User: The target is an aminotransferase class I/class II large domain-containing protein from Pseudomonadota.

Target sequence: MYPPPPPPALAAATRSALAVARRETWRRAHLAELVARFRTGAERLGLPLMASATPIQPLLVGDAARAMTLGARLLEAGYWVTPIRPPTVPAGTARLRITLCATHTPAQVDGLLEALSRCWDEGE

Starting minibinder sequence: WTPEQALRWSYDQILKELGVDPNSKKAEKQFKEIKQDFKDNGYKSIEDAGEFLKQVAGLIAYKFQ

Folding the sequences together gives this model.
């Protein structure tokens, strides 16, 4: 018996993912380097990044209202992150979803780290 | 379909495109990490699985080089 067909939207998104996996070889290494740069910088600044094996980096905040405030301040500084709060995640574990892309530059990663450091201290 | 079935299906398609056995130890380890990252970043839906894997496909490919 053959498995059921995938939903059309999933199939379309998967084809896009295949294209990325196939055609952007040098961008893969660049993306991995940006992720390493971000994580190393966050560690130096004492920011509580959760473990992640992907370009999507969860930064643990804890308090939902603080996560919302930090997200708003980072957006005002030009950096788009997504606050994730209950009920999506358990109470007391609100976090920021930070997504790195191959189109980013090392300077942009450094700028994000500087904005995070500034906003993190001010929101305490 | 569940969000995990969608995630699994899409991941397997990516590995198939790379010529990698999705049942290998390395692939199973990577999928467990990807599944945990999916949950940790608040993704829940089938639509999320597609969007998520599109964003991470480059690193998936990089790890298998």
């Amino acid at each position: 018996m053959y498995p059921p067909p995938p939903p059309p939207a999933l199939a379309a998104a998967t084809r896009s993912a295949l294209a990325v996996a196939r055609r952007e070889t040098w961008r893969r290494a660049h993306l991995a380097e940006l992720v390493a740069r971000f994580r190393t910088g966050a560690e130096r600044l004492g920011l509580p990044l959760m473990a992640s094996a992907t370009p999507i980096q969860p930064l643990l905040v804890g308090d939902a209202a603080r996560a919302m405030t930090l997200g708003a301040r980072l957006l005002e500084a030009g950096y788009w992150v997504t606050p994730i709060r209950p009920p999506t995640v358990p109470a007391g574990t609100a976090r920021l979803r930070i997504t790195l892309c191959a189109t980013h530059t090392p300077a942009q990663v450094d700028g994000l780290l500087e904005a995070l450091s500034r906003c993190w201290d001010e929101g305490e | 379909w569940t969000p995990e079935q969608a995630l699994r299906w899409s991941y397997d398609q990516i590995l198939k495109e790379l010529g990698v056995d999705p049942n290998s130890k390395k692939a199973e380890k990577q999928f467990k990490e990807i599944k945990q990252d999916f949950k940790d970043n608040g993704y829940k839906s089938i639509e999320d699985a597609g969007e998520f894997l599109k964003q991470v496909a480059g690193l998936i490919a990089y790890k298998f080089q």

The structures and outcomes here all come from computational prediction, with no assay behind them.

How would Ala6 to Ser change the binder's engagement with the target?

Expert: It leaves predicted engagement about unchanged. Ala6, in the binder's first helix, rests against the target's Leu10, and serine does the same. The added hydroxyl seems small enough to fit but finds no new partner on the target. The starting design remains the parent.

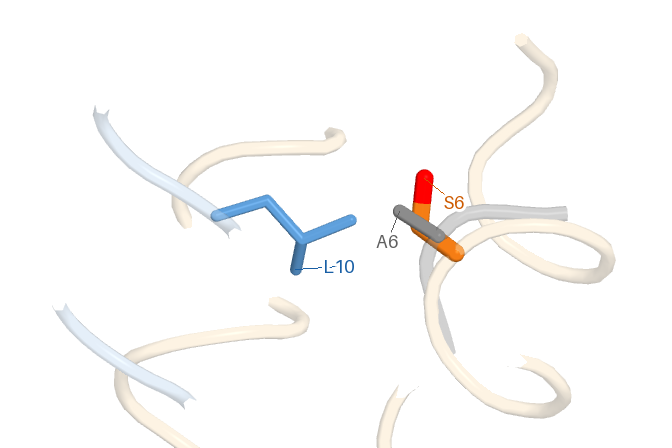
Ala6 to Ser beside the target's Leu10, with the old side chain in gray, the new one in orange and target residues in blue. Here and below, any dashes link polar atoms that lie close in one sampled model; the text follows the consensus of the predictions, so the two can differ.

User: Is the Glu17 to Lys mutant going to bind the target worse?

Expert: No, it is predicted to bind about equally, so the parent stays. Glu17, in the first helix, touches the target's Leu18 and forms a salt bridge with its Arg22. Lysine keeps only the Leu18 contact, while the binder's Ile14 slips away from that leucine. Since reversing the charge is tolerated, the salt bridge probably contributes little.

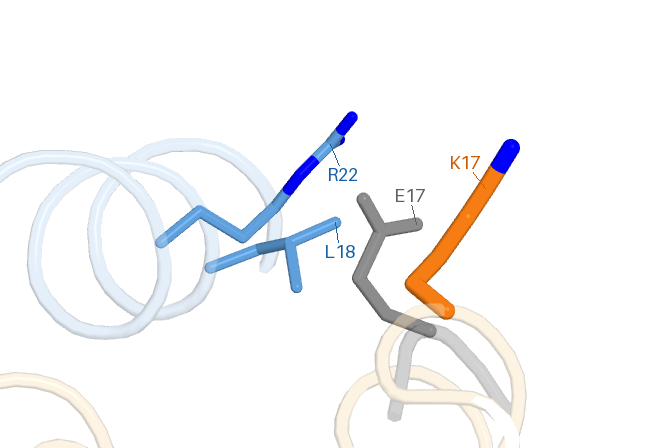
Glu17 to Lys, with the target's Leu18 and Arg22.

User: Rate Glu17 to Ala as a modification to the binder.

Expert: Neutral for predicted binding, and it is not kept. Alanine still reaches the target's Leu18, and a hydrogen bond from its backbone to the target's Arg22 replaces the salt bridge. Neither a charge nor a long side chain appears necessary here.

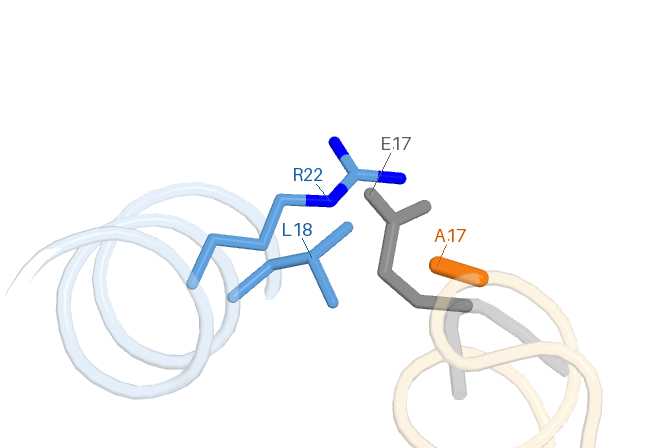
Glu17 to Ala, with the target's Leu18 and Arg22.

User: How would Ile14 to Val together with Glu17 to Leu change engagement?

Expert: Modelled engagement stays about level, and neither mutation carries forward. In the first helix, the shorter Val14 keeps the target's Leu18 but no longer reaches its Ala17. The binder's Leu17 lies against the target's Leu18 and Arg22 without a charge pair. This patch seems to accept modest changes in shape.

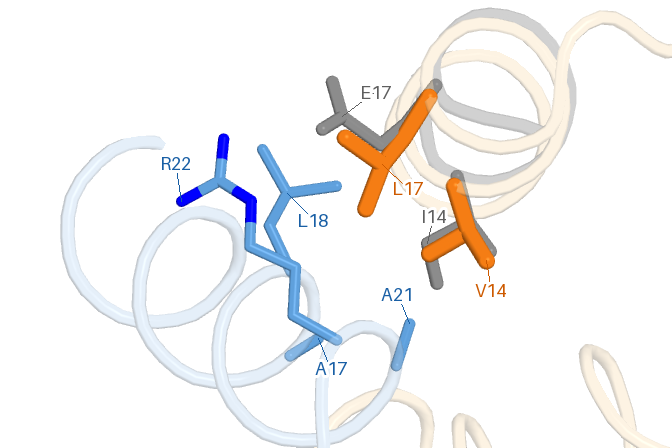
Ile14 to Val and Glu17 to Leu, with the target's Ala17, Leu18, Ala21 and Arg22.

User: Is a mutant with Trp9 to Leu and Asp40 to Lys going to bind worse?

Expert: No, about equally in the prediction. Trp9, in the first helix, spreads across the target's Pro6, Leu10, Ala11 and Thr14, of which leucine reaches only Pro6. In the second helix, Lys40 retains aspartate's contact with the target's Met50 and its backbone hydrogen bond to the target's Arg95, and adds a bond to the target backbone at Ala51. Elsewhere, the binder's Asn41 loses its bond to the backbone of the target's Ile56. Gains may offset losses, but the pair cannot show that. The parent is retained.

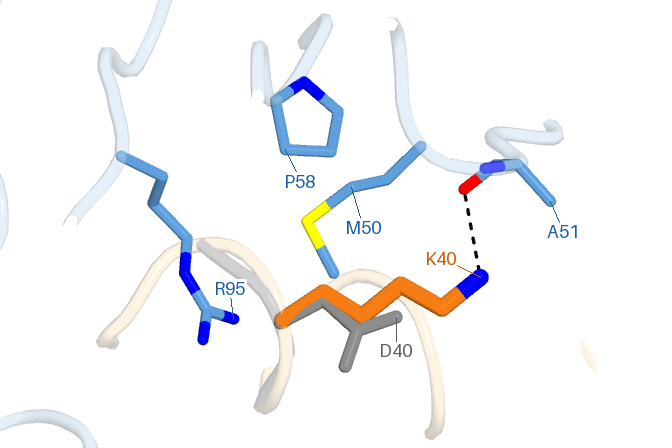
Asp40 to Lys, with the target's Met50, Ala51, Pro58 and Arg95.

User: How do you rate Tyr43 to Gly?

Expert: Harmful to predicted binding, so it is dropped. Tyr43 sits in the loop between the second and third helices and leans on the target's Ile56 and Arg97. Glycine makes no lasting contact, and the binder's Asp37 and Asn41 lose hydrogen bonds to the target backbone at Thr54 and Ile56, respectively. A more flexible loop with no side chain here may unsettle the neighbouring stretch.

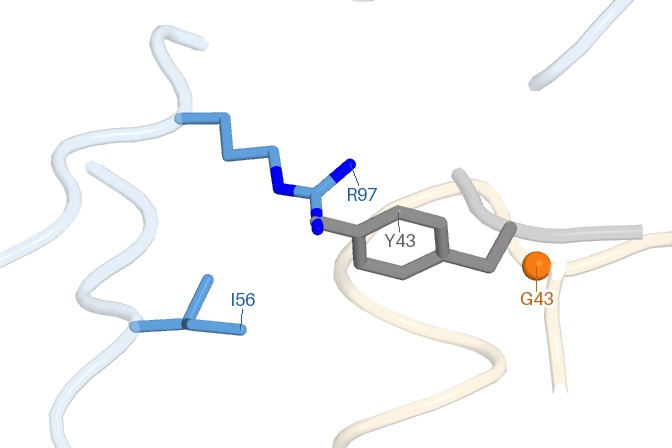
Tyr43 to Gly, with the target's Ile56 and Arg97.

User: What would Val56 to Ser do to engagement?

Expert: It strengthens predicted engagement, and this mutant becomes the parent. Val56, in the third helix, touches the target's Thr54, Pro55 and Ile56, whereas serine touches only Thr54. However, the binder's Phe52 now reaches that threonine too, and its Tyr43 gains a hydrogen bond to the target's Arg97. A smaller, polar residue may let its neighbours settle better against the target.

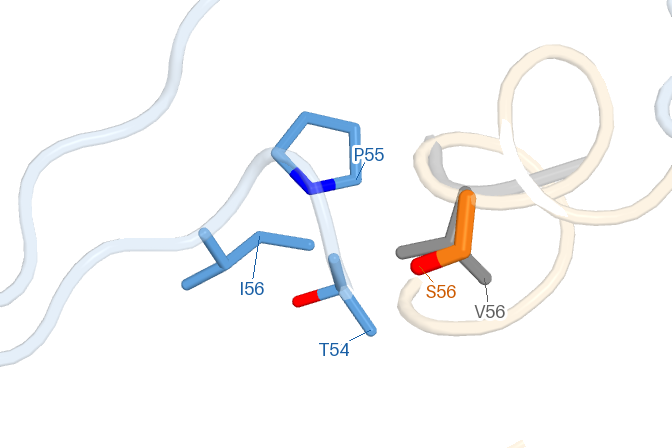
Val56 to Ser, with the target's Thr54, Pro55 and Ile56.

User: Is Gly58 to Leu going to make this new parent bind worse?

Expert: No, it is predicted to bind better. Gly58, in the third helix, only grazes the target's Val20 and Arg28. Leucine nestles among the target's Val20, Arg27, Arg28 and Leu31, and the binder's Leu59 also gains Leu31, though its Ala61 loses the target's Ala21. Filling this space probably helps, as may replacing glycine with a residue that favors a helix. Leu58 joins Ser56 in the parent.

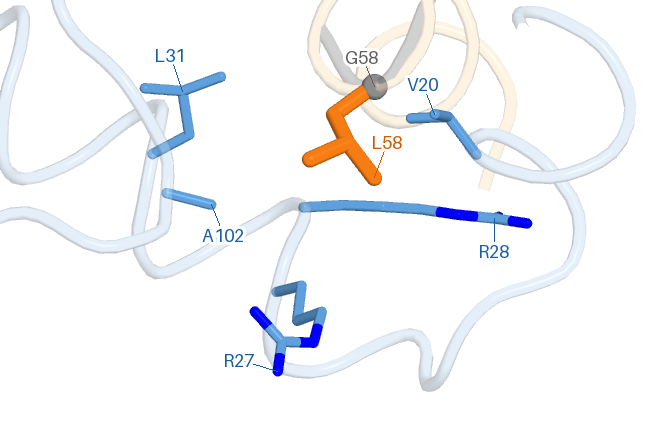
Gly58 to Leu, with the target's Val20, Arg27, Arg28 and Leu31.

User: Rate Leu59 to Glu for its effect on binding.

Expert: Harmful, according to the prediction, so Leu59 stays. From the third helix, it bridges the target's helical Leu31 and Ala32 and its loop residues Thr54 and Pro55. Glutamate holds only Pro55, and new contacts from the binder's Asp37 to that loop do not compensate. This largely nonpolar site probably suits a carboxylate poorly, because burying a charge means stripping away its water.

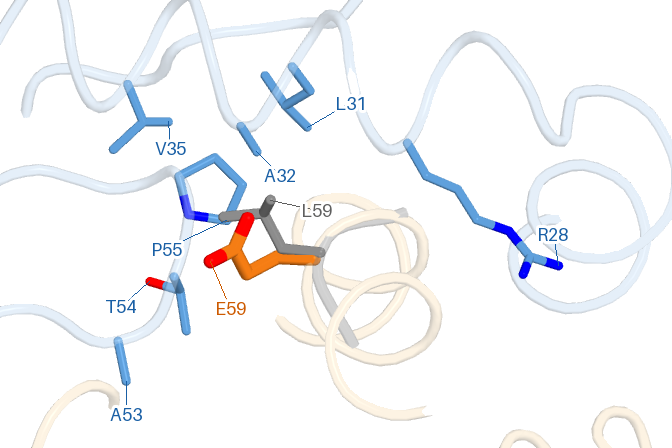
Leu59 to Glu, with target residues including Leu31, Ala32, Thr54 and Pro55.

User: How would Gln65 to Ile change engagement?

Expert: It greatly weakens predicted engagement and is not kept. In the parent, Gln65 at the binder's C terminus hydrogen bonds to the target's Arg28. Isoleucine's side chain cannot make that bond and hardly meets the arginine, and the binder's Leu59 loses the target's Leu31. A branched, nonpolar residue may be ill suited to this end of the chain.

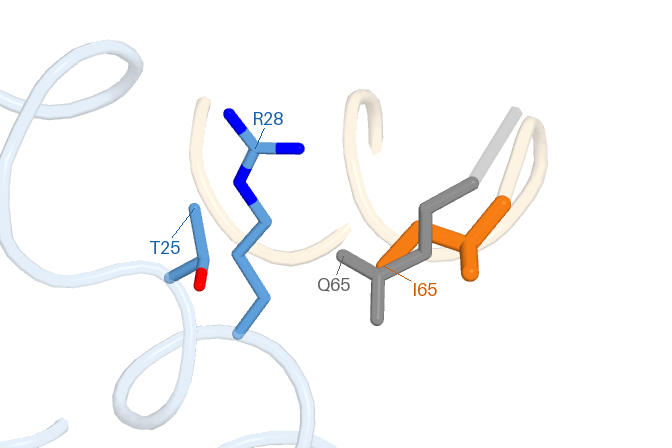
Gln65 to Ile, with the target's Thr25 and Arg28.

User: Will Ser10 to Thr combined with Gln65 to Asn bind worse?

Expert: No, expected binding is about equal, and the parent stands. In the first helix, Thr10 preserves serine's hydrogen bond to the target's Thr14 and fits more closely against it, while the binder's Trp9 loses the target's Ala11. Asn65 only brushes the target's Arg28, so losing that bond may not by itself explain isoleucine's large penalty. Staying polar may matter more, or Thr10 may mask a cost.

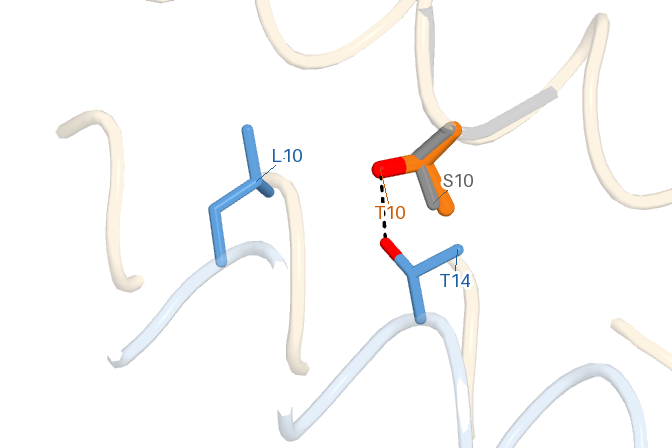
Ser10 to Thr, with the target's Leu10 and Thr14.

User: How do you rate Ser10 to Asp with Gln55 to Glu?

Expert: The pair is predicted to harm binding and is dropped. Asp10 gives up the hydrogen bond to the target's Thr14 and lies against its nonpolar Leu10, which the binder's Ile46 no longer touches. In the third helix, Glu55 makes firmer contact than glutamine with the target's Ile56 and Thr99. Both mutations put a charge beside uncharged residues, and either could be responsible.

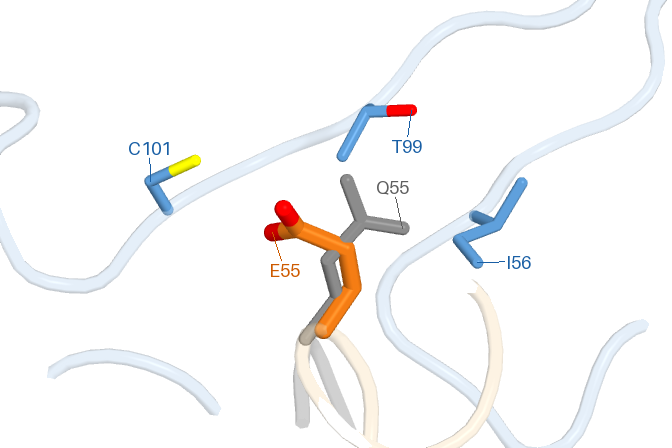
Gln55 to Glu, with the target's Ile56, Thr99 and Cys101.

User: How would Ala57 to Glu alter engagement?

Expert: It sharply weakens modelled engagement, so the parent is unchanged. Ala57, in the third helix, tucks its methyl group against the target's Ala17 and Val20. Glutamate leaves them for the target's Leu31 and a salt bridge with its Arg27. Contacts slip in the other binder helices too, including Ile14 with the target's Ala17 and Glu33 with its Ala53. The new salt bridge apparently cannot repay the loss of a close fit.

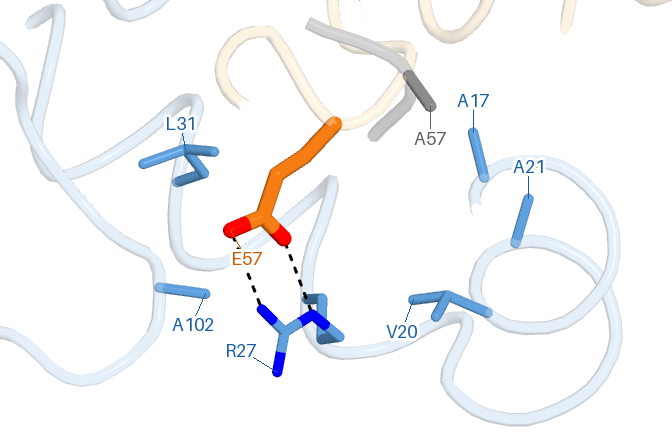
Ala57 to Glu, with target residues including Ala17, Val20, Arg27 and Leu31.

User: Is the Ala57 to Met mutant going to bind worse?

Expert: Yes, worse in the prediction, and alanine stays. Methionine keeps the target's Ala17 and reaches its Leu18 and Ala21, but leaves its Val20. The binder's Ile14 again loses the target's Ala17. With both a charged and a nonpolar replacement faring badly, size is the likely constraint.

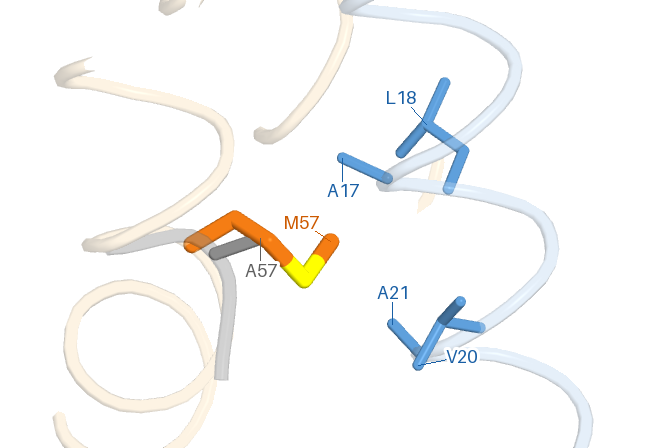
Ala57 to Met, with the target's Ala17, Leu18, Val20 and Ala21.

User: Rate Ala6 to Ile as a modification.

Expert: Harmful to computed binding, so it is set aside. Isoleucine still touches the target's Leu10, but the binder's Trp1 and Trp9 both lose that leucine, and its Gln13 loses the target's Thr14. Given that serine is tolerated here, the bulkier branched side chain probably props the first helix away from this patch.

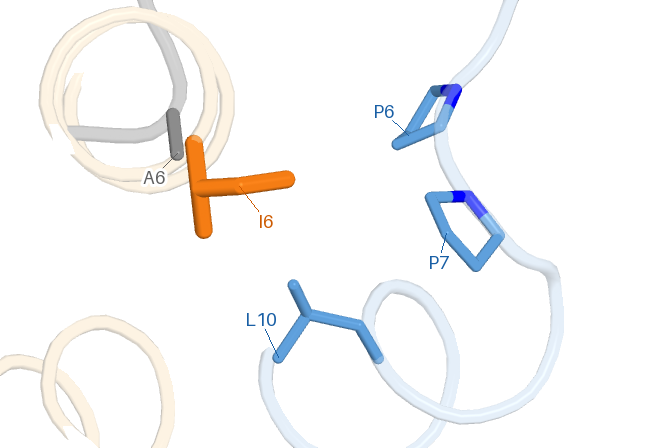
Ala6 to Ile, with the target's Pro6, Pro7 and Leu10.

User: How would Asp37 to His plus Tyr62 to Asp change engagement?

Expert: Predicted engagement is far weaker, and neither is kept. In the second helix, His37 still touches the target's Ser52 and Thr54, but its hydrogen bonds to the target backbone shift from Ala53 and Thr54 to Ala51 and Ala53. The binder's Phe52 and Ser56 also lose the target's Thr54. In the third helix, Tyr62 covers the target's Arg28, Ala29 and Ala32, while aspartate keeps only Arg28. Separate patches change at once, so neither mutation can take the blame alone.

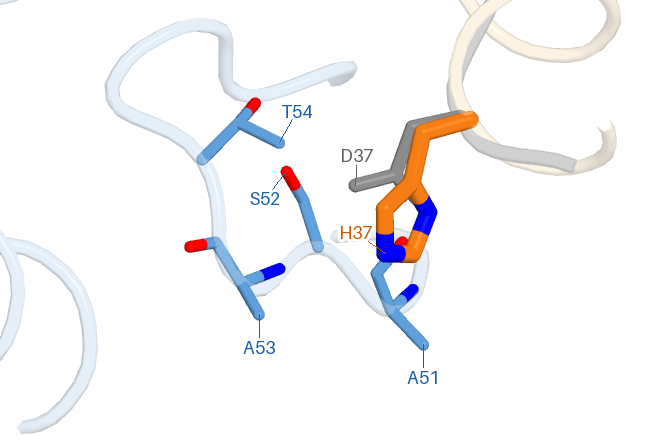
Asp37 to His, with the target's Ala51, Ser52, Ala53 and Thr54.

User: Is Tyr62 to Ile on its own going to bind worse?

Expert: No, it is expected to bind about equally, and the parent keeps tyrosine. Like aspartate, isoleucine retains the target's Arg28 and gives up its Ala29 and Ala32, so those alanine contacts look dispensable. The previous mutant's penalty may therefore come from His37, from the charge or poor helix-forming tendency of Asp62, or from both mutations.

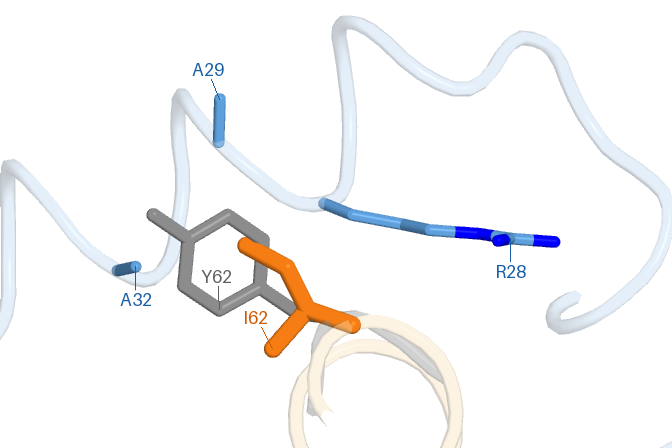
Tyr62 to Ile, with the target's Arg28, Ala29 and Ala32.

User: How do you rate Gln30 to Phe together with Leu58 to Glu?

Expert: Beneficial for predicted binding, and both enter the parent. Gln30, in the second helix, has no persistent contact, whereas phenylalanine reaches the target's Ala53. Glu58 keeps the target's Val20 and Arg27 but releases its Arg28 and Leu31, and the binder's Ala57 gains the target's Ala21. The ring may add useful nonpolar contact, and glutamate may suit the nearby arginines, although no salt bridge appears. Their separate contributions are unknown.

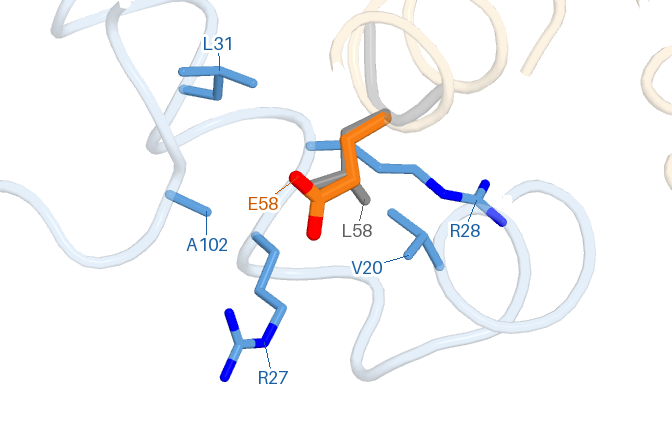
Leu58 to Glu, with the target's Val20, Arg27, Arg28 and Leu31.

User: How would Tyr43 to Glu change engagement?

Expert: It leaves computed engagement about the same and is not carried forward. In this parent, Tyr43 lies against the target's Arg97 and hydrogen bonds to it. Glutamate forms a salt bridge instead, while the binder's Asn41 loses some contact with that arginine. Taken with the glycine result, this suggests the loop benefits from a side chain that engages the arginine, aromatic or not.

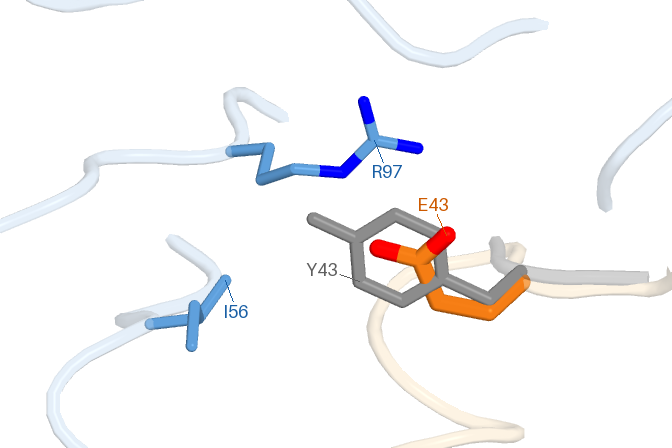
Tyr43 to Glu, with the target's Ile56 and Arg97.

User: Which design is best overall, and what does this target want from a binder?

Expert: The best carries Gln30 to Phe, Val56 to Ser and Gly58 to Glu, the last by way of leucine. It is predicted to bind far better than the starting design, with a confidently modelled interface.

Final sequence: WTPEQALRWSYDQILKELGVDPNSKKAEKFFKEIKQDFKDNGYKSIEDAGEFLKQSAELIAYKFQ

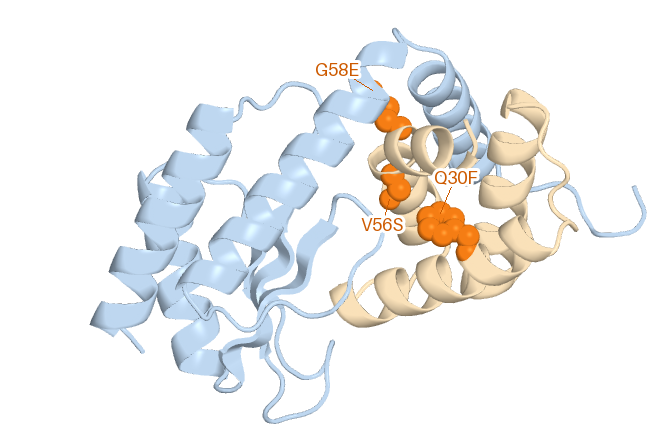
The whole final complex, with the target in pale blue, the binder in pale orange and side chains that differ from the start as orange spheres.

The predictions favor a closely fitted third helix on the binder. That means a small Ala57 against the target's Ala17 and Val20, a nonpolar Leu59 between its Leu31 and Pro55, and serine over valine at binder position 56. At position 58, leucine improves on glycine by the target's Val20 and Arg27, and glutamate does better still when paired with the binder's Phe30. Terminal position 65 appears to prefer a polar amide near the target's Arg28.

In the first helix, they favor a small residue at position 6, leaving room for the binder's Trp1 and Trp9 around the target's Leu10, and probably a hydroxyl at position 10 for the target's Thr14. The binder's Asp37 and Asn41 hydrogen bond to the target backbone around Ala53 to Ile56, though neither is mutated alone. Binder position 43 does best with a partner for the target's Arg97, such as tyrosine or glutamate, while positions 17 and 62 allow some variation.

The changes they disfavor in the binder are bulk at 6 or 57, glycine at 43, glutamate at 59 and isoleucine at 65, along with the combinations of Asp10 with Glu55 and His37 with Asp62.